A binder for this site has to cover exposed hydrophobic side chains while also satisfying the backbone groups and charged residues around them. The target is a Veg family protein from a Lachnospiraceae bacterium, and the binder is a nanobody. Every structure and binding outcome described here is computed, not measured.

Target sequence: MRQPANMCRIYNLILNNIGKRVTVRENRGRNRYDTSEGIITEMHPYVFCVKVEGDFPETSKEVSYSYTDVLIKDVELRF

Starting nanobody: DVQLQESGGGLVQAGGSLRLSCAASGSIRDLQAIGWWRQAPGKEREFVARITSTGDTLLADSVKGRFTISIDSAENTLALQMNRLKPEDTAVYYCFAVKYSSYWGQGTQVTVSS

Modelled complex:
């Protein structure tokens, strides 16, 4: 069983990049993808938070993503 | 839960230096990361610096070369040495830590006068 090691690798990736800019690409299904820019702000046992930039500075919002969604590539991160 | 308490904030003239400290409940060695964010009036919280459990450090571009982040294992404290301070460094500085979850201190005010 190697499932915990893969999740641990993703958790450590997020941890090592707290404070860095990140590009987040979300699979919305049916070949649709949303791409956002943000900064990793918080971590929790199963999710992490990104302050995602809107079109204007006042439209920034906090978004949570699960480590599982990164593992299955429903959420892709580029640093 | 991790409890964090900042100290060392104050008023300083531009070009001056200030040293912030953050005391943590429990051993800092047990934290996955520890560091600083800041928030200026009317602005969103901004990343400043952090250290991970392996000793890896990261500073924001706006403070590189002026700020140094370190851990004093004997005192079990995190420190932020701030040199060549500018008025734009004026903010509330928050200590933060990660131990599976994120934890935040109450903040300490730093004011840099021109």
């Amino acid at each position: 069983m190697r499932q915990p090691a893969n999740m641990c690798r993703i958790y450590n990736l997020i941890l090592n990049n707290i404070g860095k800019r990140v590009t987040v690409r979300e699979n919305r299904g049916r070949n649709r993808y949303d791409t956002s820019e943000g900064i990793i702000t918080e971590m929790h046992p199963y999710v992490f938070c990104v302050k995602v930039e809107g079109d204007f500075p006042e439209t920034s919002k906090e978004v949570s993503y699960s480590y599982t969604d990164v593992l299955i590539k429903d959420v892709e991160l580029r640093f | 839960d991790v409890q964090l308490q900042e100290s060392g904030g104050g008023l300083v003239q531009a070009g001056g230096s200030l040293r912030l400290s953050c005391a943590a409940s429990g051993s800092i060695r047990d934290l996955q990361a520890i560091g600083w964010w800041r928030q200026a009036p009317g602005k969103e919280r901004e990343f400043v610096a952090r250290i991970t459990s392996t000793g890896d450090t990261l500073l924001a571009d706006s403070v590189k070369g002026r700020f140094t982040i370190s851990i004093d294992s004997a005192e079990n404290t995190l420190a932020l040495q701030m040199n060549r301070l500018k008025p734009e460094d004026t903010a509330v500085y928050y200590c933060f830590a990660v131990k599976y979850s994120s934890y935040w201190g109450q903040g300490t005010q730093v004011t840099v006068s021109s």

Residues are numbered sequentially along each chain, not by an antibody scheme. All mutations are in the binder, and each mutant is compared with the baseline, the best design up to that point.

At the start, the binder's CDR3 loop lies against target L15, I18, E42 and M43, while CDR1 meets target Y11 and CDR2 reaches N16 and K20. The framework also takes part, including a salt bridge from binder E44 to target K51.

True or false: compared with the baseline, S102F changes binding very little?

Result: False; predicted binding deteriorates sharply. S102, in CDR3, rests against target E42 and hydrogen-bonds to the backbone of target M43 through both its own backbone and its hydroxyl. With phenylalanine, the binder cannot be placed reliably on the target. The ring has no hydroxyl to offer this strand, and its bulk may add to the problem.

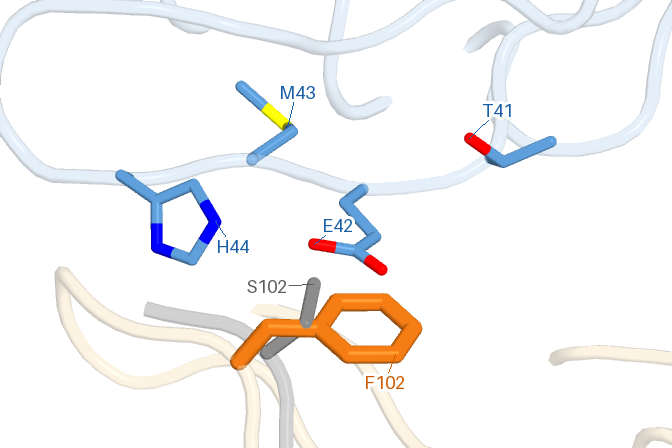
S102F beside target T41, E42, M43 and H44, with the old side chain in gray, the new one in orange and the target's residues in blue. The close-ups each come from a single predicted structure, whose polar contacts are dashed; the text counts only contacts that most of the models share.

Which tag fits Q32D/V98I/Y100G: better, worse or tie?

Result: Better, by prediction, and this mutant becomes the baseline. In CDR3, I98 keeps valine's contacts with target L15 and M43 and also reaches I18. Y100 only grazed the target, whereas G100 forms a backbone hydrogen bond to target Y11. In CDR1, D32 meets target Y11 and L15 as glutamine did. Binder W37 gains contact with target G19, and binder R45 loses its backbone hydrogen bond to target K51. Fuller hydrophobic packing and the new bond are plausible causes, but no single mutation can be credited.

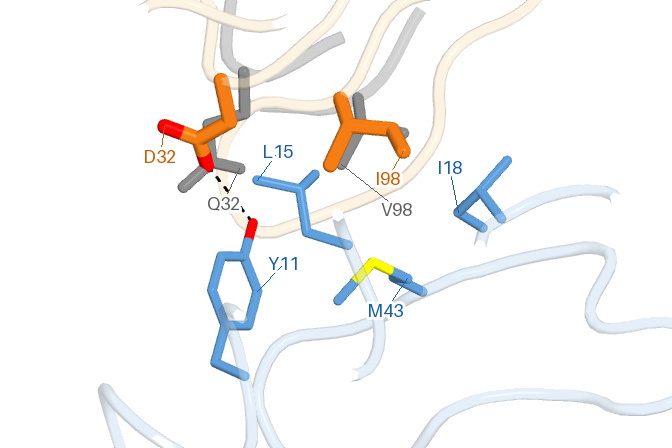
V98I and Q32D with target Y11, L15, I18 and M43.

Does S102A strengthen the binder's hold on the target?

Result: No, modelled binding gets far weaker. Serine's contacts with target E42 and M43 give way to a complex with no dependable arrangement. Alanine is essentially serine without the hydroxyl, so crowding is an unlikely cause. The loss points to the side-chain hydrogen bond with the target backbone.

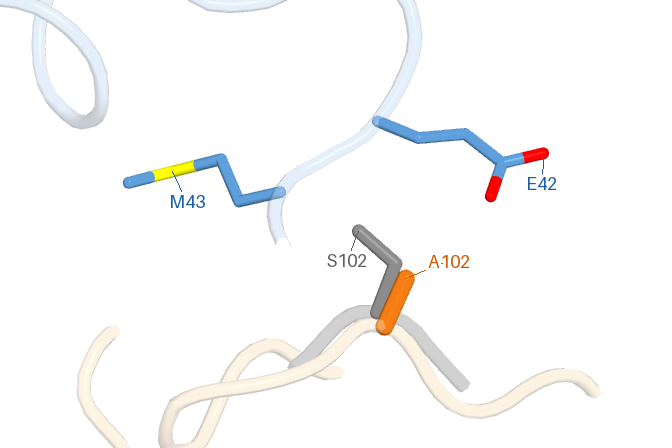
S102A with target E42 and M43.

Say I98R goes into the binder. Gain, loss or no real change?

Result: A large predicted loss. I98 sits among target L15, I18 and M43, and with arginine no convincing binding mode emerges. This nonpolar patch probably cannot compensate a long, charged side chain for leaving water.

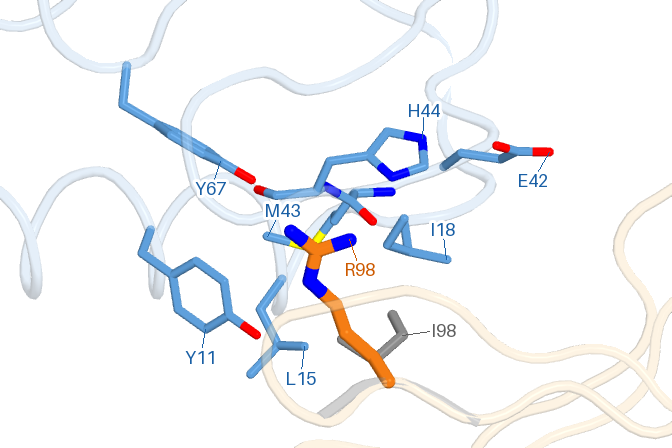
I98R, overlaid on the baseline's pose, amid target residues including Y11, L15, I18 and M43.

What happens to binding when the binder carries S101T/S102Y?

Result: It is predicted to deteriorate severely. Binder S101 only brushes target M43, H44 and P45, while S102 bonds to the M43 backbone. The mutant's position on the target is uncertain. Replacing S102 could suffice to explain this, given the earlier single mutants, although threonine's share is unknown.

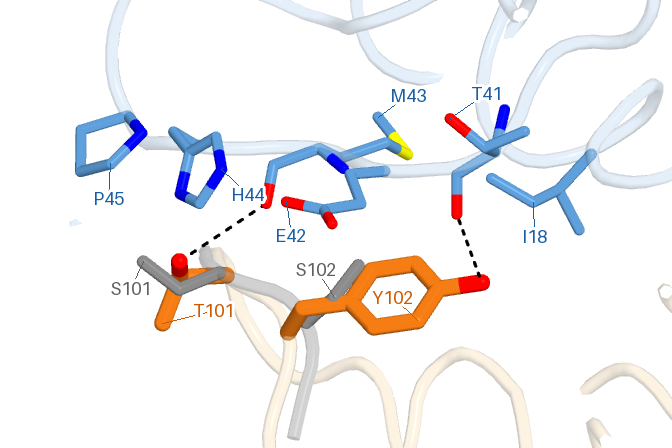
S102Y and S101T with target I18 and the stretch from T41 to P45.

Would G100V/S101V be a stronger or a weaker candidate?

Result: Weaker, the prediction suggests. V100 retains the backbone hydrogen bond to target Y11, and V101 packs against target H44 and P45, which serine hardly reached. These contacts do not explain the decline. Two adjacent beta-branched residues might strain the loop.

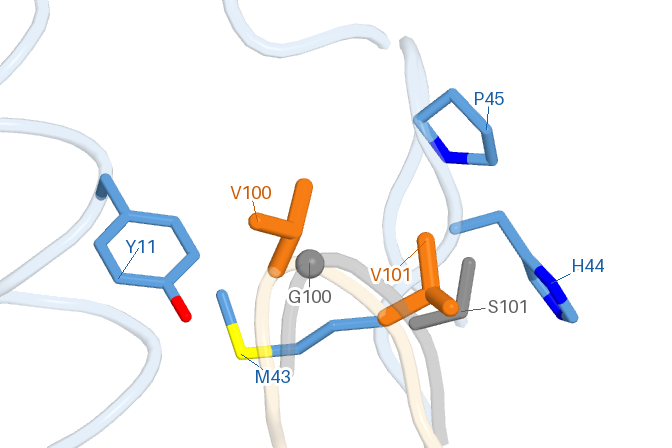
G100V and S101V with target Y11, M43, H44 and P45.

True or false: R50Y/L58S/G100A leaves binding much as it is?

Result: False; computed binding falls steeply. In the baseline's CDR2, R50 hydrogen-bonds to the backbone of target N16 and L58 leans on target K20, while G100 in CDR3 bonds to target Y11. The mutant has no well-defined placement. Disturbing both CDR2 contacts is a possible cause, but the three effects cannot be separated.

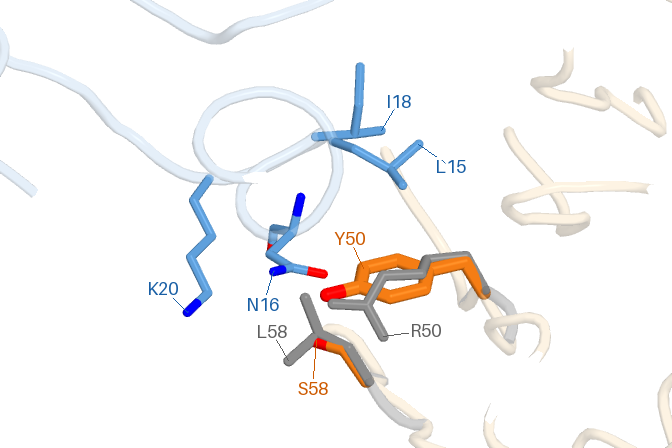
R50Y and L58S, overlaid on the baseline's pose, with target L15, N16, I18 and K20.

Better, worse or tie: how would you tag D32Y?

Result: A predicted tie, so D32 stays. Tyrosine still packs against target Y11 and L15 but gives up the hydrogen bond to Y11. Binder W37 shifts from target G19 to I40, and binder R45 and R50 gain hydrogen bonds to target K51 and I18, respectively. Either the lost bond matters little or these gains offset it.

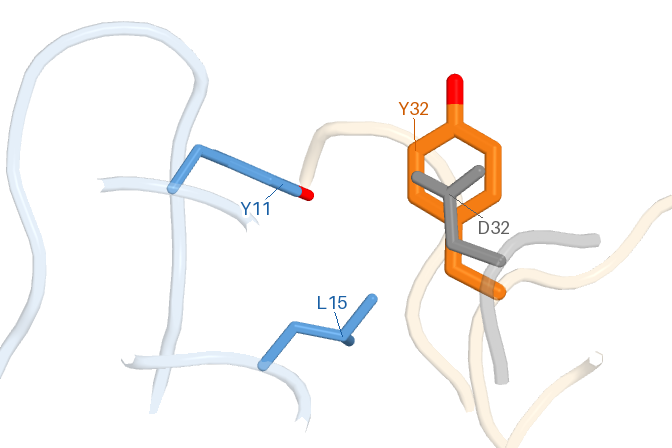
D32Y with target Y11 and L15.

Does D32P/K99Y/S101M tighten the binder's grip?

Result: No, binding is expected to weaken. P32 touches target L15 but loses Y11. Binder K99 skimmed target Y11, and Y99 finds no lasting partner. M101 gains packing against target H44 and P45, and binder R45 picks up target E42 and K51, but binder I98 loses target I18 and M43. The added contacts apparently fail to repay the losses at Y11 and the hydrophobic patch.

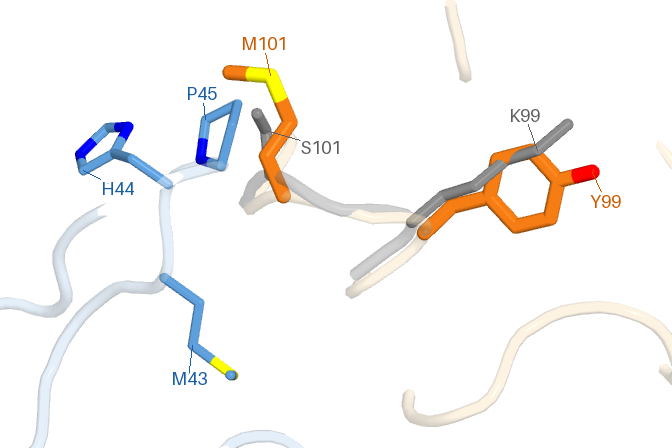
S101M and K99Y with target M43, H44 and P45.

Suppose the binder takes on T52I. Gain, loss or no real change?

Result: A predicted gain, and T52I joins the baseline. Threonine at this CDR2 position scarcely reaches target N16, whereas isoleucine packs against it. Binder R50 adds a hydrogen bond to the backbone of target I18, binder R45 recovers its bond to target K51, and binder W37 moves from target G19 to I39. The larger nonpolar side chain may seat CDR2 more snugly against the end of the helix.

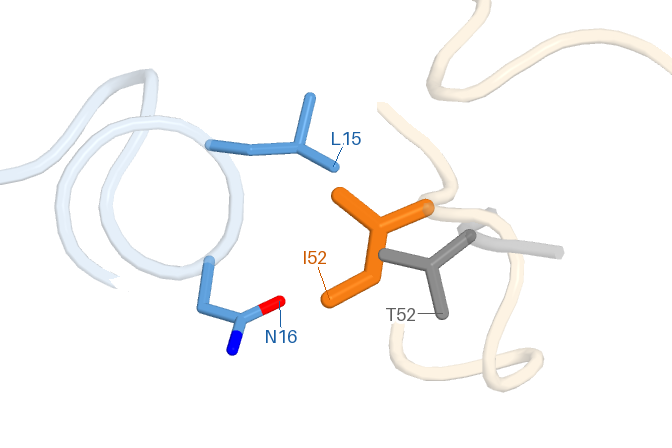
T52I with target L15 and N16.

How does binding respond when the binder carries G100S?

Result: It probably stays level, according to the prediction, and G100 is kept. Serine makes the same hydrogen bond to target Y11. Because that bond uses the binder's backbone, a small side chain can apparently be added at little cost.

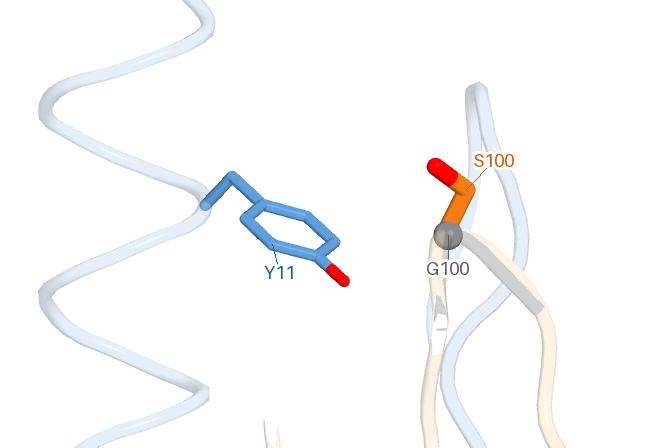
G100S with target Y11.

Would I98Y make a stronger or a weaker candidate?

Result: Much weaker, it seems from the computation. Of isoleucine's partners, target L15, I18 and M43, tyrosine keeps only L15. Binder G100 loses its bond to target Y11 and binder W37 loses target I39, although binder S101 gains a hydrogen bond to target H44. The ring probably fits the patch poorly and displaces the loop.

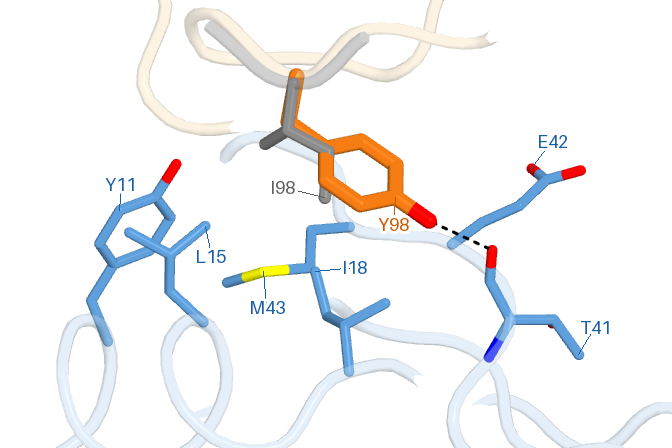
I98Y with target Y11, L15, I18, T41, E42 and M43.

True or false: I98L/S101T/S102Q makes little difference to binding?

Result: False; modelled binding is far worse. L98 holds target M43 but loses L15 and I18. Q102 hydrogen-bonds to the backbone of target T41 and M43, yet serine's backbone-to-backbone bond is gone. T101 engages target H44 and P45 and binder I52 reaches target L15, while binder W37, F96 and G100 lose target I39, I18 and Y11, respectively. The longer glutamine may push CDR3 off the strand, and leucine's different branching may contribute.

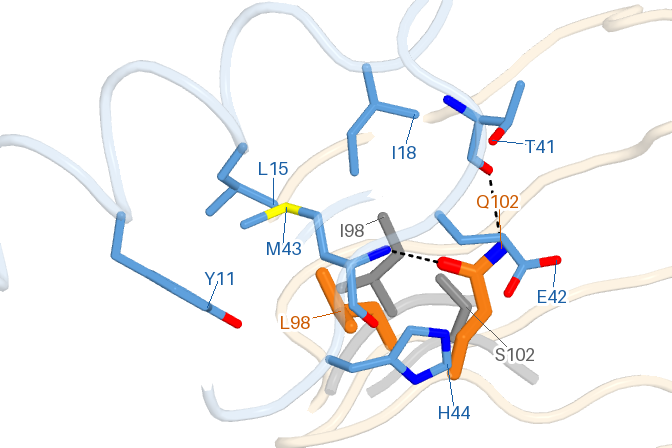
S102Q and I98L with target Y11, L15, I18 and the stretch from T41 to H44.

Is A33I/R50W/S101G better, worse or a tie?

Result: Worse by a wide predicted margin, with no trustworthy bound arrangement. In the baseline, A33 in CDR1 only grazes target L15 and S101 is similarly peripheral, but R50 bonds to the backbone of target N16 and I18. Tryptophan is unlikely to reproduce arginine's flexible reach and multiple donors, though either accompanying mutation could also be responsible.

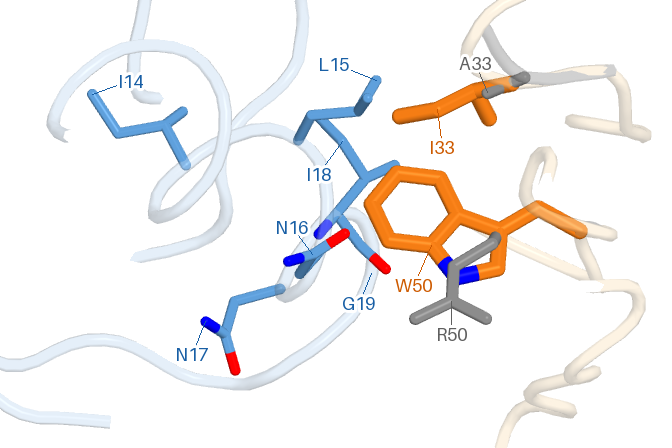
R50W and A33I, overlaid on the baseline's pose, with target I14 through G19.

Does S102V strengthen binding?

Result: No, predicted binding becomes much weaker. Valine preserves the packing against target E42 and the backbone-to-backbone bond with M43, but lacks the hydroxyl's bond. Binder W37 also loses target I39, and binder R45 and W104 lose hydrogen bonds to target K51 and E42. As with alanine, the missing hydroxyl is the likely cause.

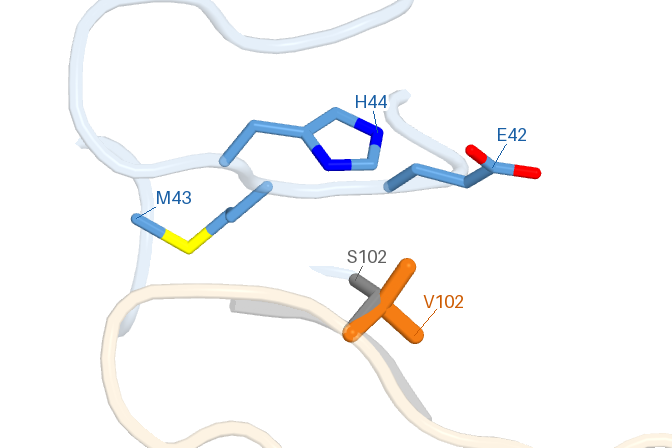
S102V with target E42, M43 and H44.

Say D32Q/S53N is introduced. Gain, loss or no real change?

Result: A computed gain, and both mutations are kept. Q32 restores the starting residue and, like aspartate, hydrogen-bonds to target Y11 and packs against Y11 and L15. Position 53 in CDR2 has no persistent target contact before or after. Binder F47 gains packing against target I39, but the contacts do not show why binding should improve or which mutation matters.

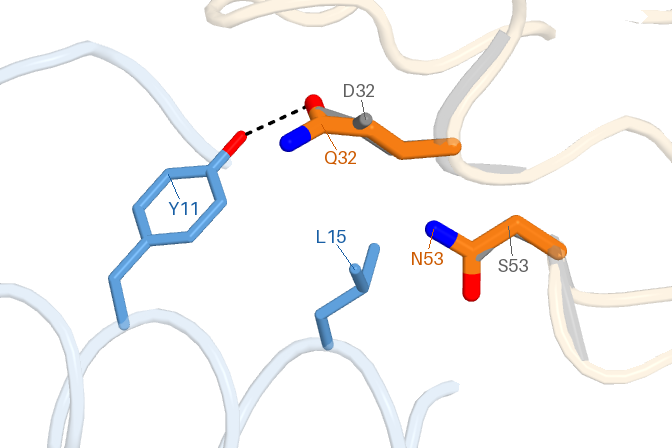
D32Q and S53N with target Y11 and L15.

The best design overall carries T52I/S53N/V98I/Y100G relative to the start. It is predicted to bind far better than the starting nanobody, and its interface is modelled with confidence.

Final nanobody: DVQLQESGGGLVQAGGSLRLSCAASGSIRDLQAIGWWRQAPGKEREFVARIINTGDTLLADSVKGRFTISIDSAENTLALQMNRLKPEDTAVYYCFAIKGSSYWGQGTQVTVSS

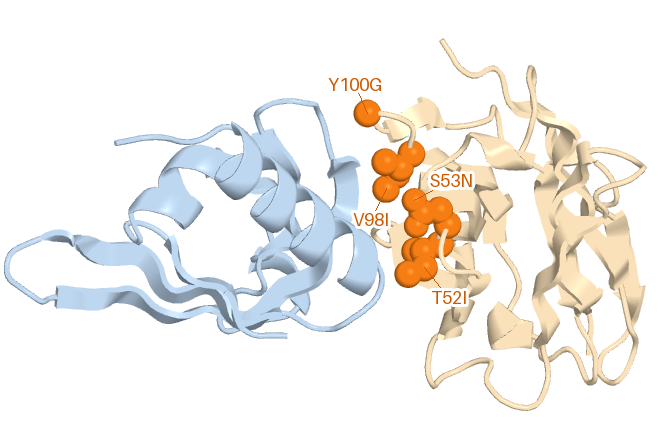
The whole final complex, with the target in pale blue, the binder in pale orange and the side chains that differ from the start as orange spheres.

The predictions favor two anchors in CDR3: serine at 102, bonding to the target M43 backbone through both backbone and hydroxyl, and a compact aliphatic residue at 98, with isoleucine spanning target L15, I18 and M43. Glycine or serine suits binder position 100, whose backbone bonds to target Y11. In CDR2, they favor isoleucine at 52 against target N16 and probably arginine at 50, though R50 is never changed alone. Position 32 accepts glutamine, aspartate or tyrosine, each covering target Y11 and L15. Framework W37, E44, R45, F47 and W104, untested here, complete the modelled interface along the target's strands.

The predictions argue against replacing S102 or putting arginine or tyrosine at 98. They also give no support to larger hydrophobic residues at 101, since the mutants carrying them gain contact with target H44 and P45 yet are expected to bind less well.